The target is a winged helix family transcriptional regulator from Lysobacter.

Target sequence: MGDLTLRTMTCPDPPLLVFDDIAIDLNGRRLLRAGEEQPLDPRAFAVLCLLARSPGQVFSPEEILDEVWGHRRVPPGAVGQIVGVLRAALGDDVHQPRYLHAVRGYGYRFDRPDG

Starting minibinder sequence: SFEEAFYDVLGIILYKIKRRGLKATEKELIELFYEQLKKYGYEASDLAEELYKTIRELYREYLQ

Predicted starting complex, target first:
């Protein structure tokens, strides 16, 4: 009997997050809505991934800056601007948000429908 | 806060300009900001001079 031990049975997180008509292709770094690619700058995609990988978790603007920009110099309002871009790309509505929630006084949260 | 709402609106409008082909004069752009900010519960009088400067720079960079 040769060496038949499996090296690993676990895979990393799935390369694709799918819910409703949204697909987030983590490996291809693409956001699709209803099968149509929604172009995003690299920073906007990075923020989307940060939030969507941890659904329900509230990230402060400072935490988002640290995770996505590190300690680089950042223009004022960069996080808020990216959240607006993501709302438009996701087809989200600020009055009745489905995915991107502003948690007043704390930061931002991404919700995914489970099911 | 008003500042968070302003930058959220800036992101929405930038996406429309870059990906949807939005065209506007400077005045129309300012009016679009007012209209969007009203959805967040703010008025035109809430717009500070430095934020108006930001709108003007956006116009020059992308729409002029």
């Amino acid at each position: 009997m040769g060496d038949l031990t499996l090296r690993t049975m676990t895979c990393p997180d799935p390369p694709l997050l799918v819910f409703d008509d949204i697909a987030i292709d983590l490996n291809g770094r693409r956001l699709l809505r209803a099968g149509e690619e929604q172009p995003l700058d690299p920073r906007a995609f990075a923020v989307l991934c940060l939030l969507a990988r941890s659904p329900g978790q509230v990230f402060s603007p400072e935490e988002i800056l640290d995770e996505v920009w590190g300690h680089r110099r950042v223009p004022p309002g960069a996080v808020g601007q990216i959240v607006g871009v993501l709302r438009a790309a996701l087809g989200d509505d600020v009055h009745q948000p489905r995915y991107l929630h502003a948690v007043r006084g704390y930061g931002y949260r991404f919700d995914r429908p489970d099911g | 806060s008003f500042e968070e709402a302003f930058y959220d609106v800036l992101g929405i409008i930038l996406y429309k300009i870059k990906r949807r082909g939005l065209k506007a004069t400077e005045k129309e752009l300012i009016e679009l900001f007012y209209e969007q900010l009203k959805k967040y519960g703010y008025e035109a009088s809430d717009l500070a001079e430095e934020l108006y400067k930001t709108i003007r720079e956006l116009y020059r960079e992308y729409l002029q």

However plausible they look, all structures and binding effects here are computed predictions, not measurements.

## Mutant 1: E4L

Q: With the starting design as the baseline, what does E4L do in the binder's first helix?

A: Predicted affinity is lower. Glu4 has no steady contact with the target, yet the leucine mutant cannot be placed with confidence. The contacts do not explain the loss, and Glu4 stays.

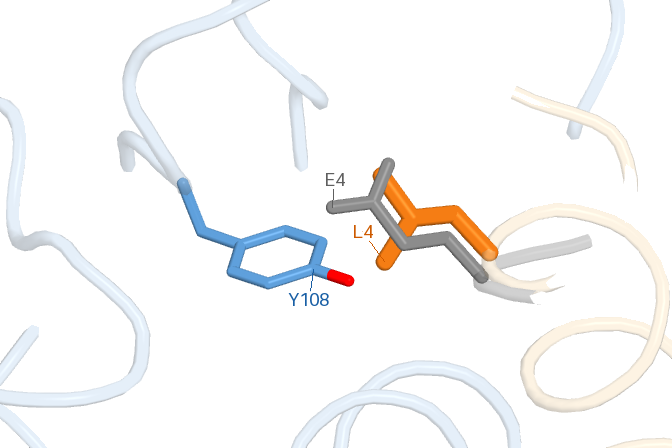
E4L beside target Tyr108, with the old side chain gray, the new one orange and target residues blue. These views use one predicted model apiece and draw its polar contacts as dashes; some don't hold up in repeat predictions, and the text doesn't count them.

## Mutant 2: D8L

Q: What happens when D8L removes a negative charge one helical turn further along?

A: The mutation is predicted to weaken binding. Asp8 forms a salt bridge with target Arg87, whereas leucine gives no reliable complex. A hydrocarbon side chain cannot pair with arginine's positive charge, which probably accounts for the loss.

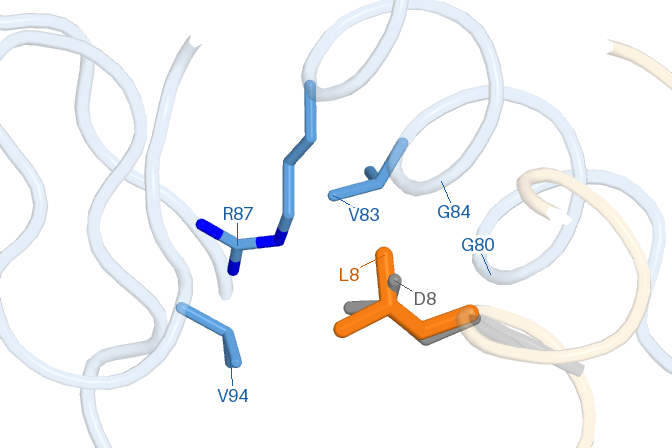
D8L laid onto the baseline pose, near target Val83, Arg87 and Val94.

## Mutant 3: Y7W

Q: How does a larger aromatic side chain, Y7W, fare in the first helix?

A: It comes out behind in the prediction. Tyr7 rests against target Pro76, Gly77 and Gly80, and with tryptophan the binder's placement becomes uncertain. Packing against glycines brings a ring close to the target's backbone, where a bigger one may not fit.

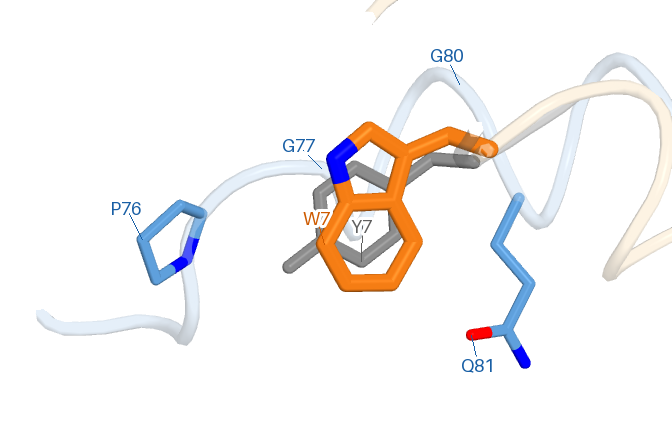
Y7W with target Pro76, Gly77, Gly80 and Gln81.

## Mutant 4: Y15N

Q: Y15N trades a ring late in the first helix for a short amide. What follows?

A: Predicted binding is weaker. Tyr15 hydrogen-bonds to target Gln38 and covers target Val85, Ala88 and Ala89. The mutant has no well-defined binding mode. Asparagine can form hydrogen bonds, but is probably too short and polar to cover this hydrophobic patch.

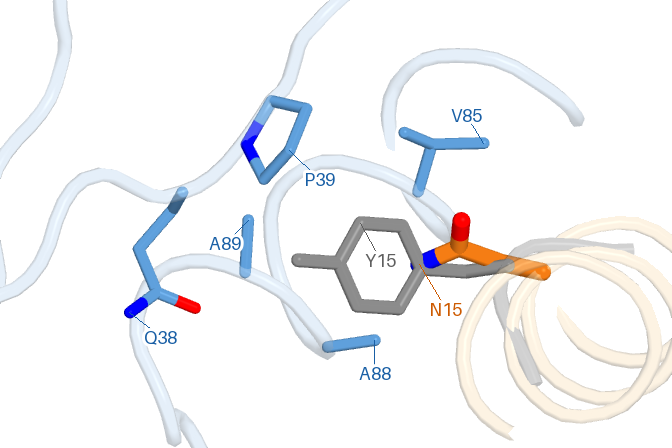
Y15N laid onto the baseline pose, near target Gln38, Val85, Ala88 and Ala89.

## Mutant 5: G11T and I12L

Q: What do G11T and I12L do together in the middle of the first helix?

A: They lower predicted affinity. In the baseline, Gly11 just grazes target Gln81, Gly84 and Val85, while the binder's Ile12 lies against target Gly84. No convincing complex emerges for the pair. Threonine may crowd the target's helix, though the two mutations' effects cannot be separated.

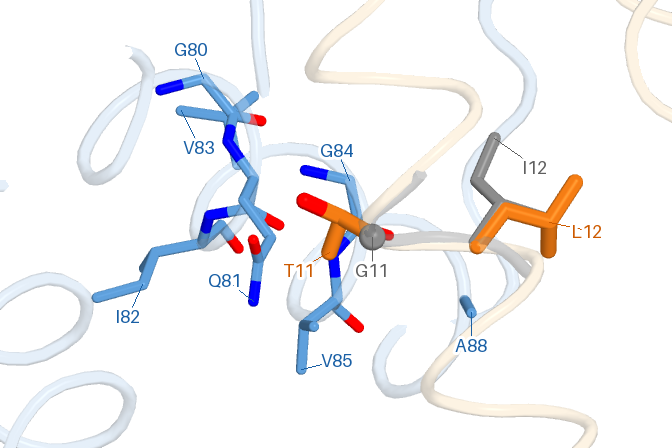
G11T and I12L laid onto the baseline pose, near target Gln81, Gly84 and Val85.

## Mutant 6: Y7E and I12V

Q: Y7E adds a charge and I12V shortens a hydrophobic side chain. How does the pair compare?

A: This mutant is predicted to bind more weakly, so the starting design remains the baseline. Tyr7 and Ile12 both sit against glycine-rich target surface, and their replacements leave the docking uncertain. Reduced packing at either position could be responsible.

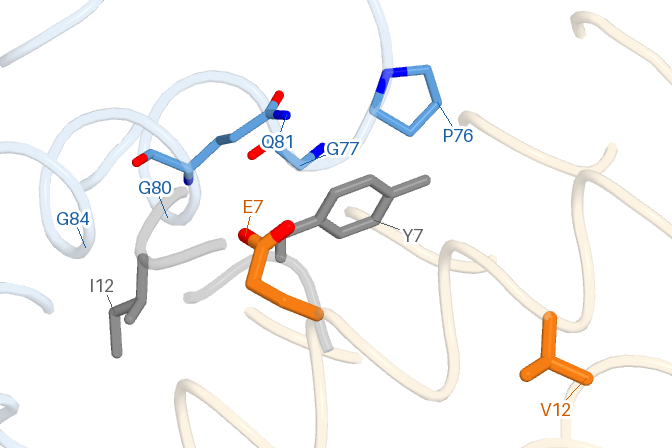
Y7E and I12V with target Pro76, Gly77, Gly80 and Gly84.

## Mutant 7: R19H

Q: What is the effect of R19H, at the end of the first helix?

A: Predicted affinity is much higher, and R19H enters the baseline. Arg19 touches target Pro39 and forms a salt bridge with target Asp41; histidine keeps only the proline contact. Elsewhere, binder Tyr15 gains packing against target Pro39 and binder Arg20 gains a hydrogen bond to the backbone of target Ala88, while binder Leu10's neighbour on the helix face, Leu14, loses touch with target Gln81. The compact ring may let this end of the helix settle better, outweighing the lost salt bridge.

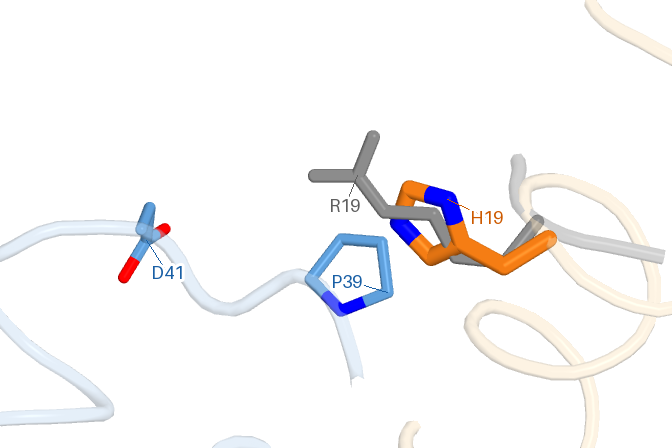
R19H with target Pro39 and Asp41.

## Mutant 8: Y15L

Q: How does the new baseline respond to Y15L?

A: Predicted binding is far weaker. Tyr15 now hydrogen-bonds to the backbone of target Pro39 and packs against that proline, Val85, Ala88 and Ala89. With leucine, the binder finds no dependable position. Hydrophobicity alone seems insufficient without tyrosine's reach and hydroxyl.

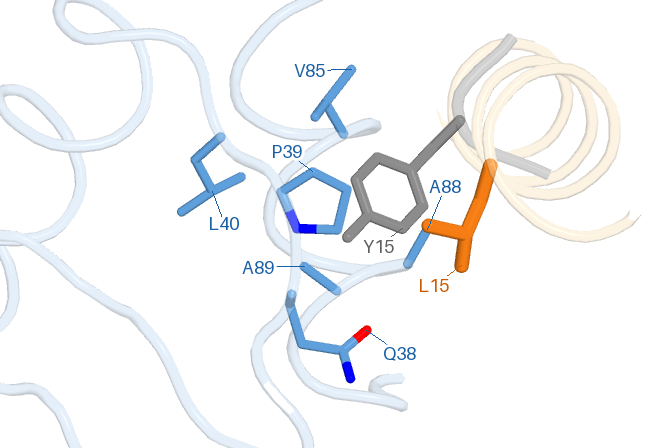
Y15L with target Pro39, Val85, Ala88 and Ala89.

## Mutant 9: D8E

Q: D8E keeps the charge and adds one methylene group. Does it matter?

A: It is predicted to strengthen binding, and is carried forward. Asp8 contacts only Arg87 on the target. Glu8 keeps that salt bridge, packs against target Gly80 and Val83, and hydrogen-bonds to target Tyr108. The extra length apparently brings both polar partners within reach.

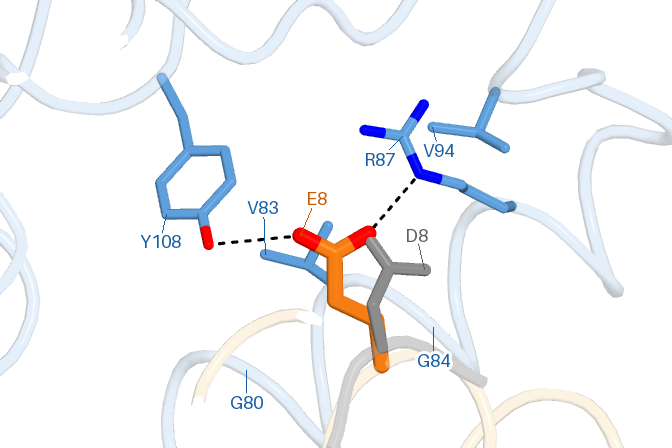
D8E with target Gly80, Val83, Arg87 and Tyr108.

## Mutant 10: Y15I and H19I

Q: What happens when Y15I and H19I replace two rings with isoleucine?

A: The mutant comes out far behind in the prediction. Ile19 touches target Pro39, as histidine does. Ile15 still meets target Val85 and Ala88, but loses Ala89 and both the packing and the hydrogen bond with Pro39. This points toward position 15, although the pair does not isolate it.

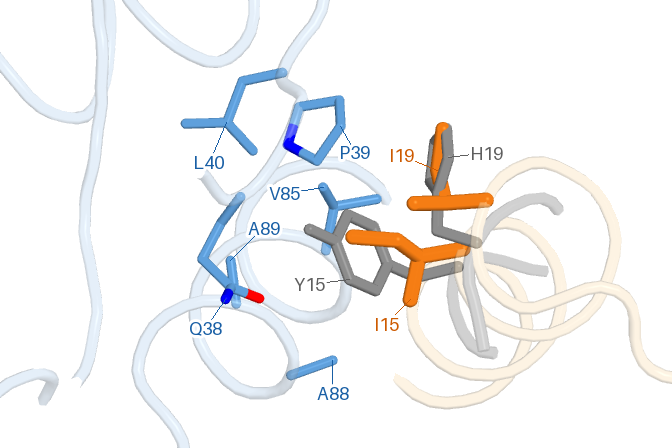
Y15I and H19I with target Pro39, Val85, Ala88 and Ala89.

## Mutant 11: E8Q

Q: E8Q keeps the length and removes the charge. What is the result?

A: Predicted affinity is about the same, and Glu8 stays. Glutamine preserves the packing against target Gly80 and Val83 and the hydrogen bond to target Tyr108. A hydrogen bond to target Arg87 replaces the salt bridge, suggesting that reach and polar pairing matter more than a negative charge.

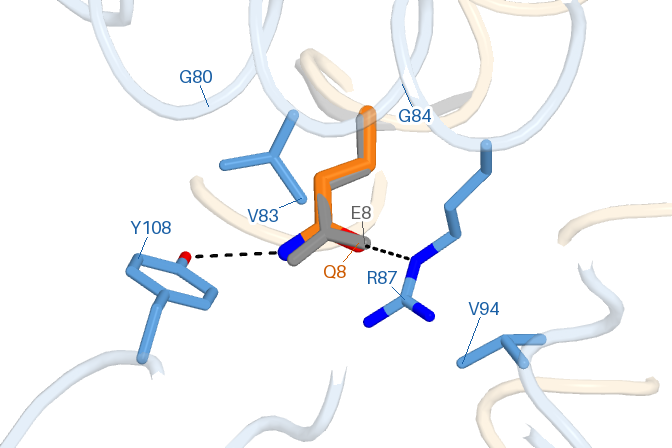
E8Q with target Gly80, Val83, Arg87 and Tyr108.

## Mutant 12: E8Y

Q: How does an aromatic ring, E8Y, fare at the same position?

A: Predicted affinity is much lower. Tyr8 lies against target Val83, Gly84 and Arg87, but lacks glutamate's salt bridge and its hydrogen bond to target Tyr108. Binder Tyr7 also loses contact with target Gly80. Bulk appears to be a poor substitute for those polar interactions.

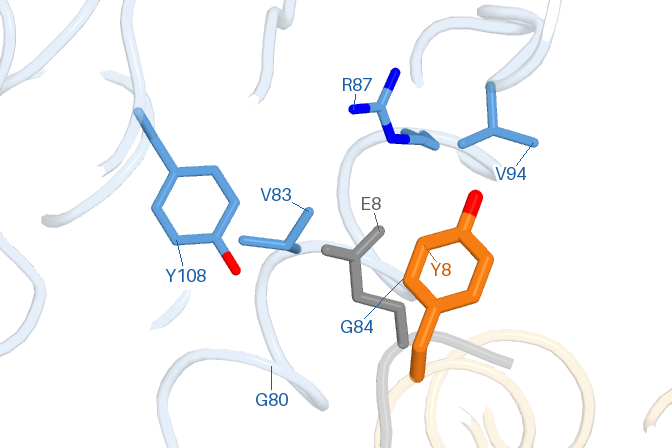
E8Y with target Val83, Gly84, Arg87 and Tyr108.

## Mutant 13: Y7K and E8H

Q: What comes of changing two neighbours at once, Y7K and E8H?

A: Together they are predicted to weaken binding greatly. The pair removes the ring beside target Pro76 and the carboxylate paired with target Arg87, and the resulting complex is too uncertain to interpret. Either mutation, or both, could be the cause.

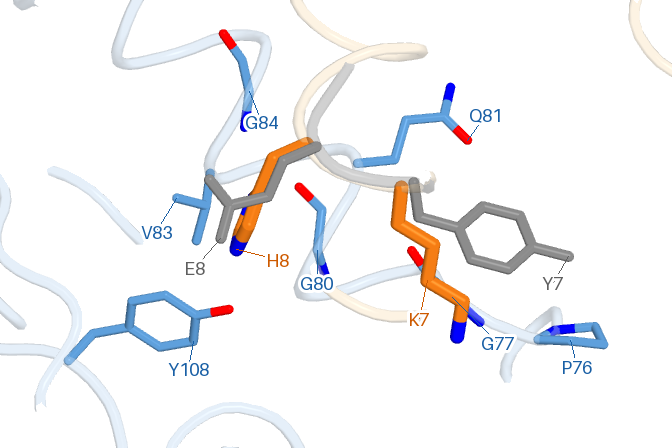
Y7K and E8H laid onto the baseline pose, near target Pro76, Gly80, Val83 and Tyr108.

## Mutant 14: E8K

Q: What does reversing the charge with E8K do?

A: Predicted binding is much weaker. Where Glu8 links target Arg87 and Tyr108, lysine yields no trustworthy arrangement. Since neutral glutamine is tolerated, repulsion between lysine and the target's arginine is a likely reason.

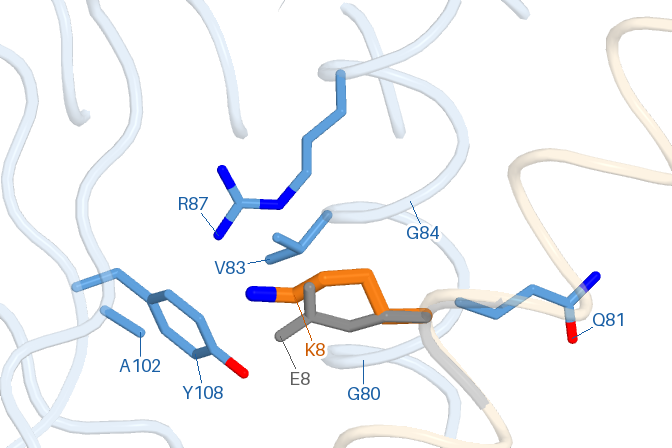
E8K laid onto the baseline pose, near target Val83, Arg87 and Tyr108.

## Mutant 15: R20K

Q: How does R20K, in the loop after the first helix, compare?

A: Predicted binding is essentially unchanged. Arg20 hydrogen-bonds to target Gln38 and the backbone of target Ala88, while sitting near the like charge of target Arg33. Lysine keeps the Gln38 bond and the same charged neighbour. Losing the backbone bond seems to cost little.

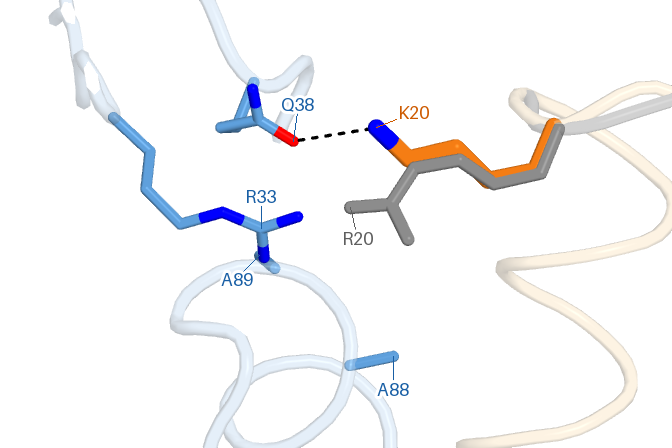
R20K with target Arg33, Gln38 and Ala88.

## Mutant 16: R20Q

Q: What if R20Q makes that loop position neutral?

A: The mutant comes out level in the prediction, so Arg20 stays. Glutamine keeps the bond to the backbone of target Ala88 and avoids the like-charge pairing with target Arg33, but loses the bond to target Gln38. Binder Ile12 gains contact with target Arg87. These changes may offset one another.

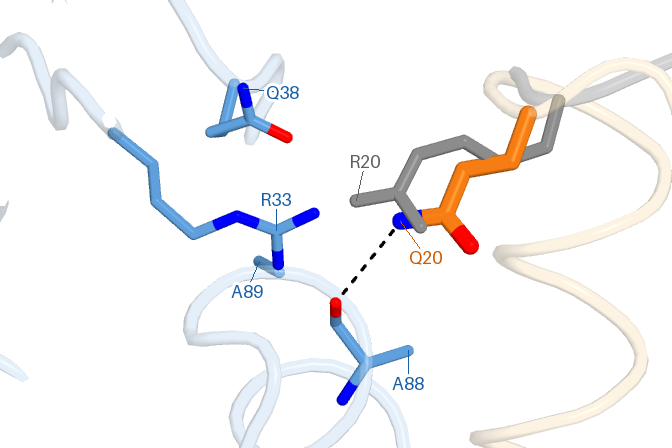
R20Q with target Arg33, Gln38 and Ala88.

## Mutant 17: Y40Q

Q: What does Y40Q do in the binder's second helix?

A: Predicted affinity hardly moves, and Tyr40 is retained. Both side chains lean on target Val94, and in the mutant the backbone of binder Lys39 gains a hydrogen bond to target His95. This contact does not appear to need an aromatic ring.

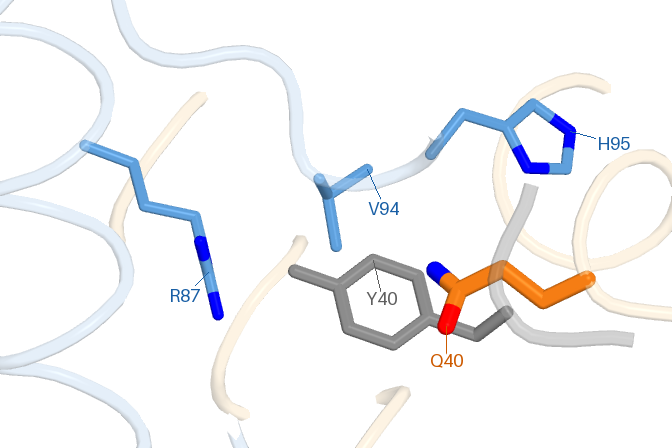
Y40Q with target Arg87, Val94 and His95.

## Mutant 18: Y7S and L51N

Q: How does Y7S in the first helix fare alongside L51N in the third?

A: The pair comes out ahead in the prediction, and both mutations join the baseline. Ser7 keeps tyrosine's contacts with target Gly77 and Gly80 but gives up Pro76. Binder position 51 has no steady target contact before or after. A small side chain may suit the glycine-rich surface, but an indirect effect of Asn51 is also possible, so neither earns the credit alone.

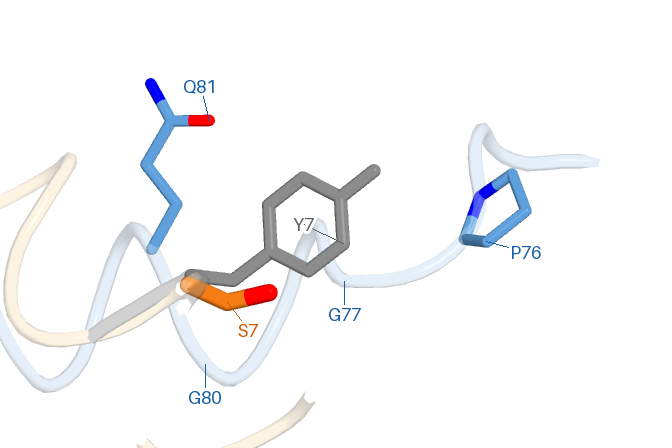
Y7S with target Pro76, Gly77, Gly80 and Gln81.

## Mutant 19: G11S

Q: What follows when G11S adds a small polar side chain midway along the first helix?

A: Predicted affinity is far lower, and Gly11 stays. Glycine only brushes target Gln81, Gly84 and Val85; serine presses against the first two and hydrogen-bonds to the Gln81 backbone. Binder Glu8 gains contact with target Gly84 and binder Lys39 a salt bridge with target Asp93, while binder Leu10 loses target Gln81. The added contacts do not explain the drop, but even serine may disturb the close fit between the helices.

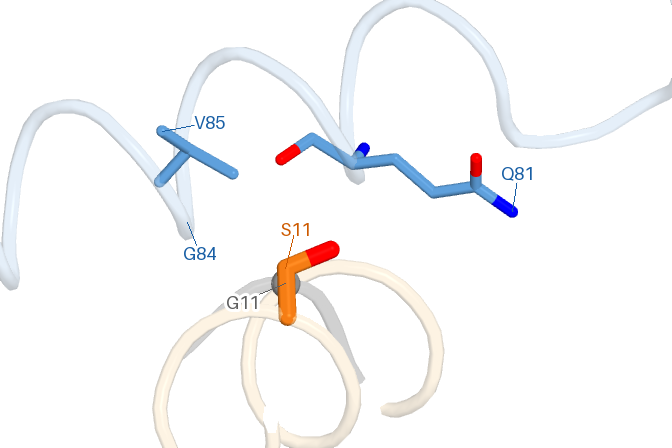
G11S with target Gln81, Gly84 and Val85.

## The final design

The best design is mutant 18, which carries Y7S, D8E, R19H and L51N. Its predicted binding is far stronger than the starting design's, and its interface is modelled with confidence.

Final sequence: SFEEAFSEVLGIILYKIKHRGLKATEKELIELFYEQLKKYGYEASDLAEENYKTIRELYREYLQ

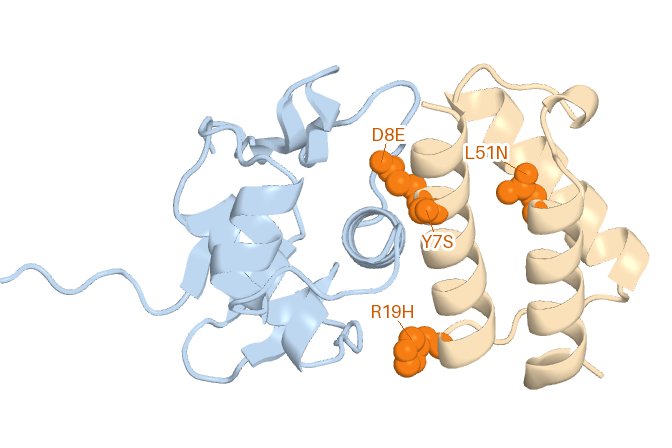
The whole final complex, with the target pale blue, the binder pale orange and the side chains that differ from the start as orange spheres.

## What this target wants

The predictions favor a binder helix lying close against the target helix that spans Gly80 to Ala89. On the binder, glycine at position 11 appears to allow that approach, flanked by hydrophobic Leu10 and Ile12. Position 8 does best with glutamate or glutamine, which reach across target Gly80 and Val83 to pair with Arg87. Binder Glu4 is worth keeping too: in the final model it, rather than Glu8, hydrogen-bonds to target Tyr108.

At the helix's other end, the predictions favor tyrosine at binder position 15, covering target Val85, Ala88 and Ala89 while bonding to the Pro39 backbone, and histidine over arginine at binder position 19. Serine at 7 is favored in combination with asparagine at 51, while positions 20 and 40 tolerate the polar replacements tried.

The changes to avoid, by these predictions, are a side chain at binder position 11, a smaller residue at 15, leucine at 4, tryptophan at 7, and a hydrophobic, aromatic or positively charged residue at 8.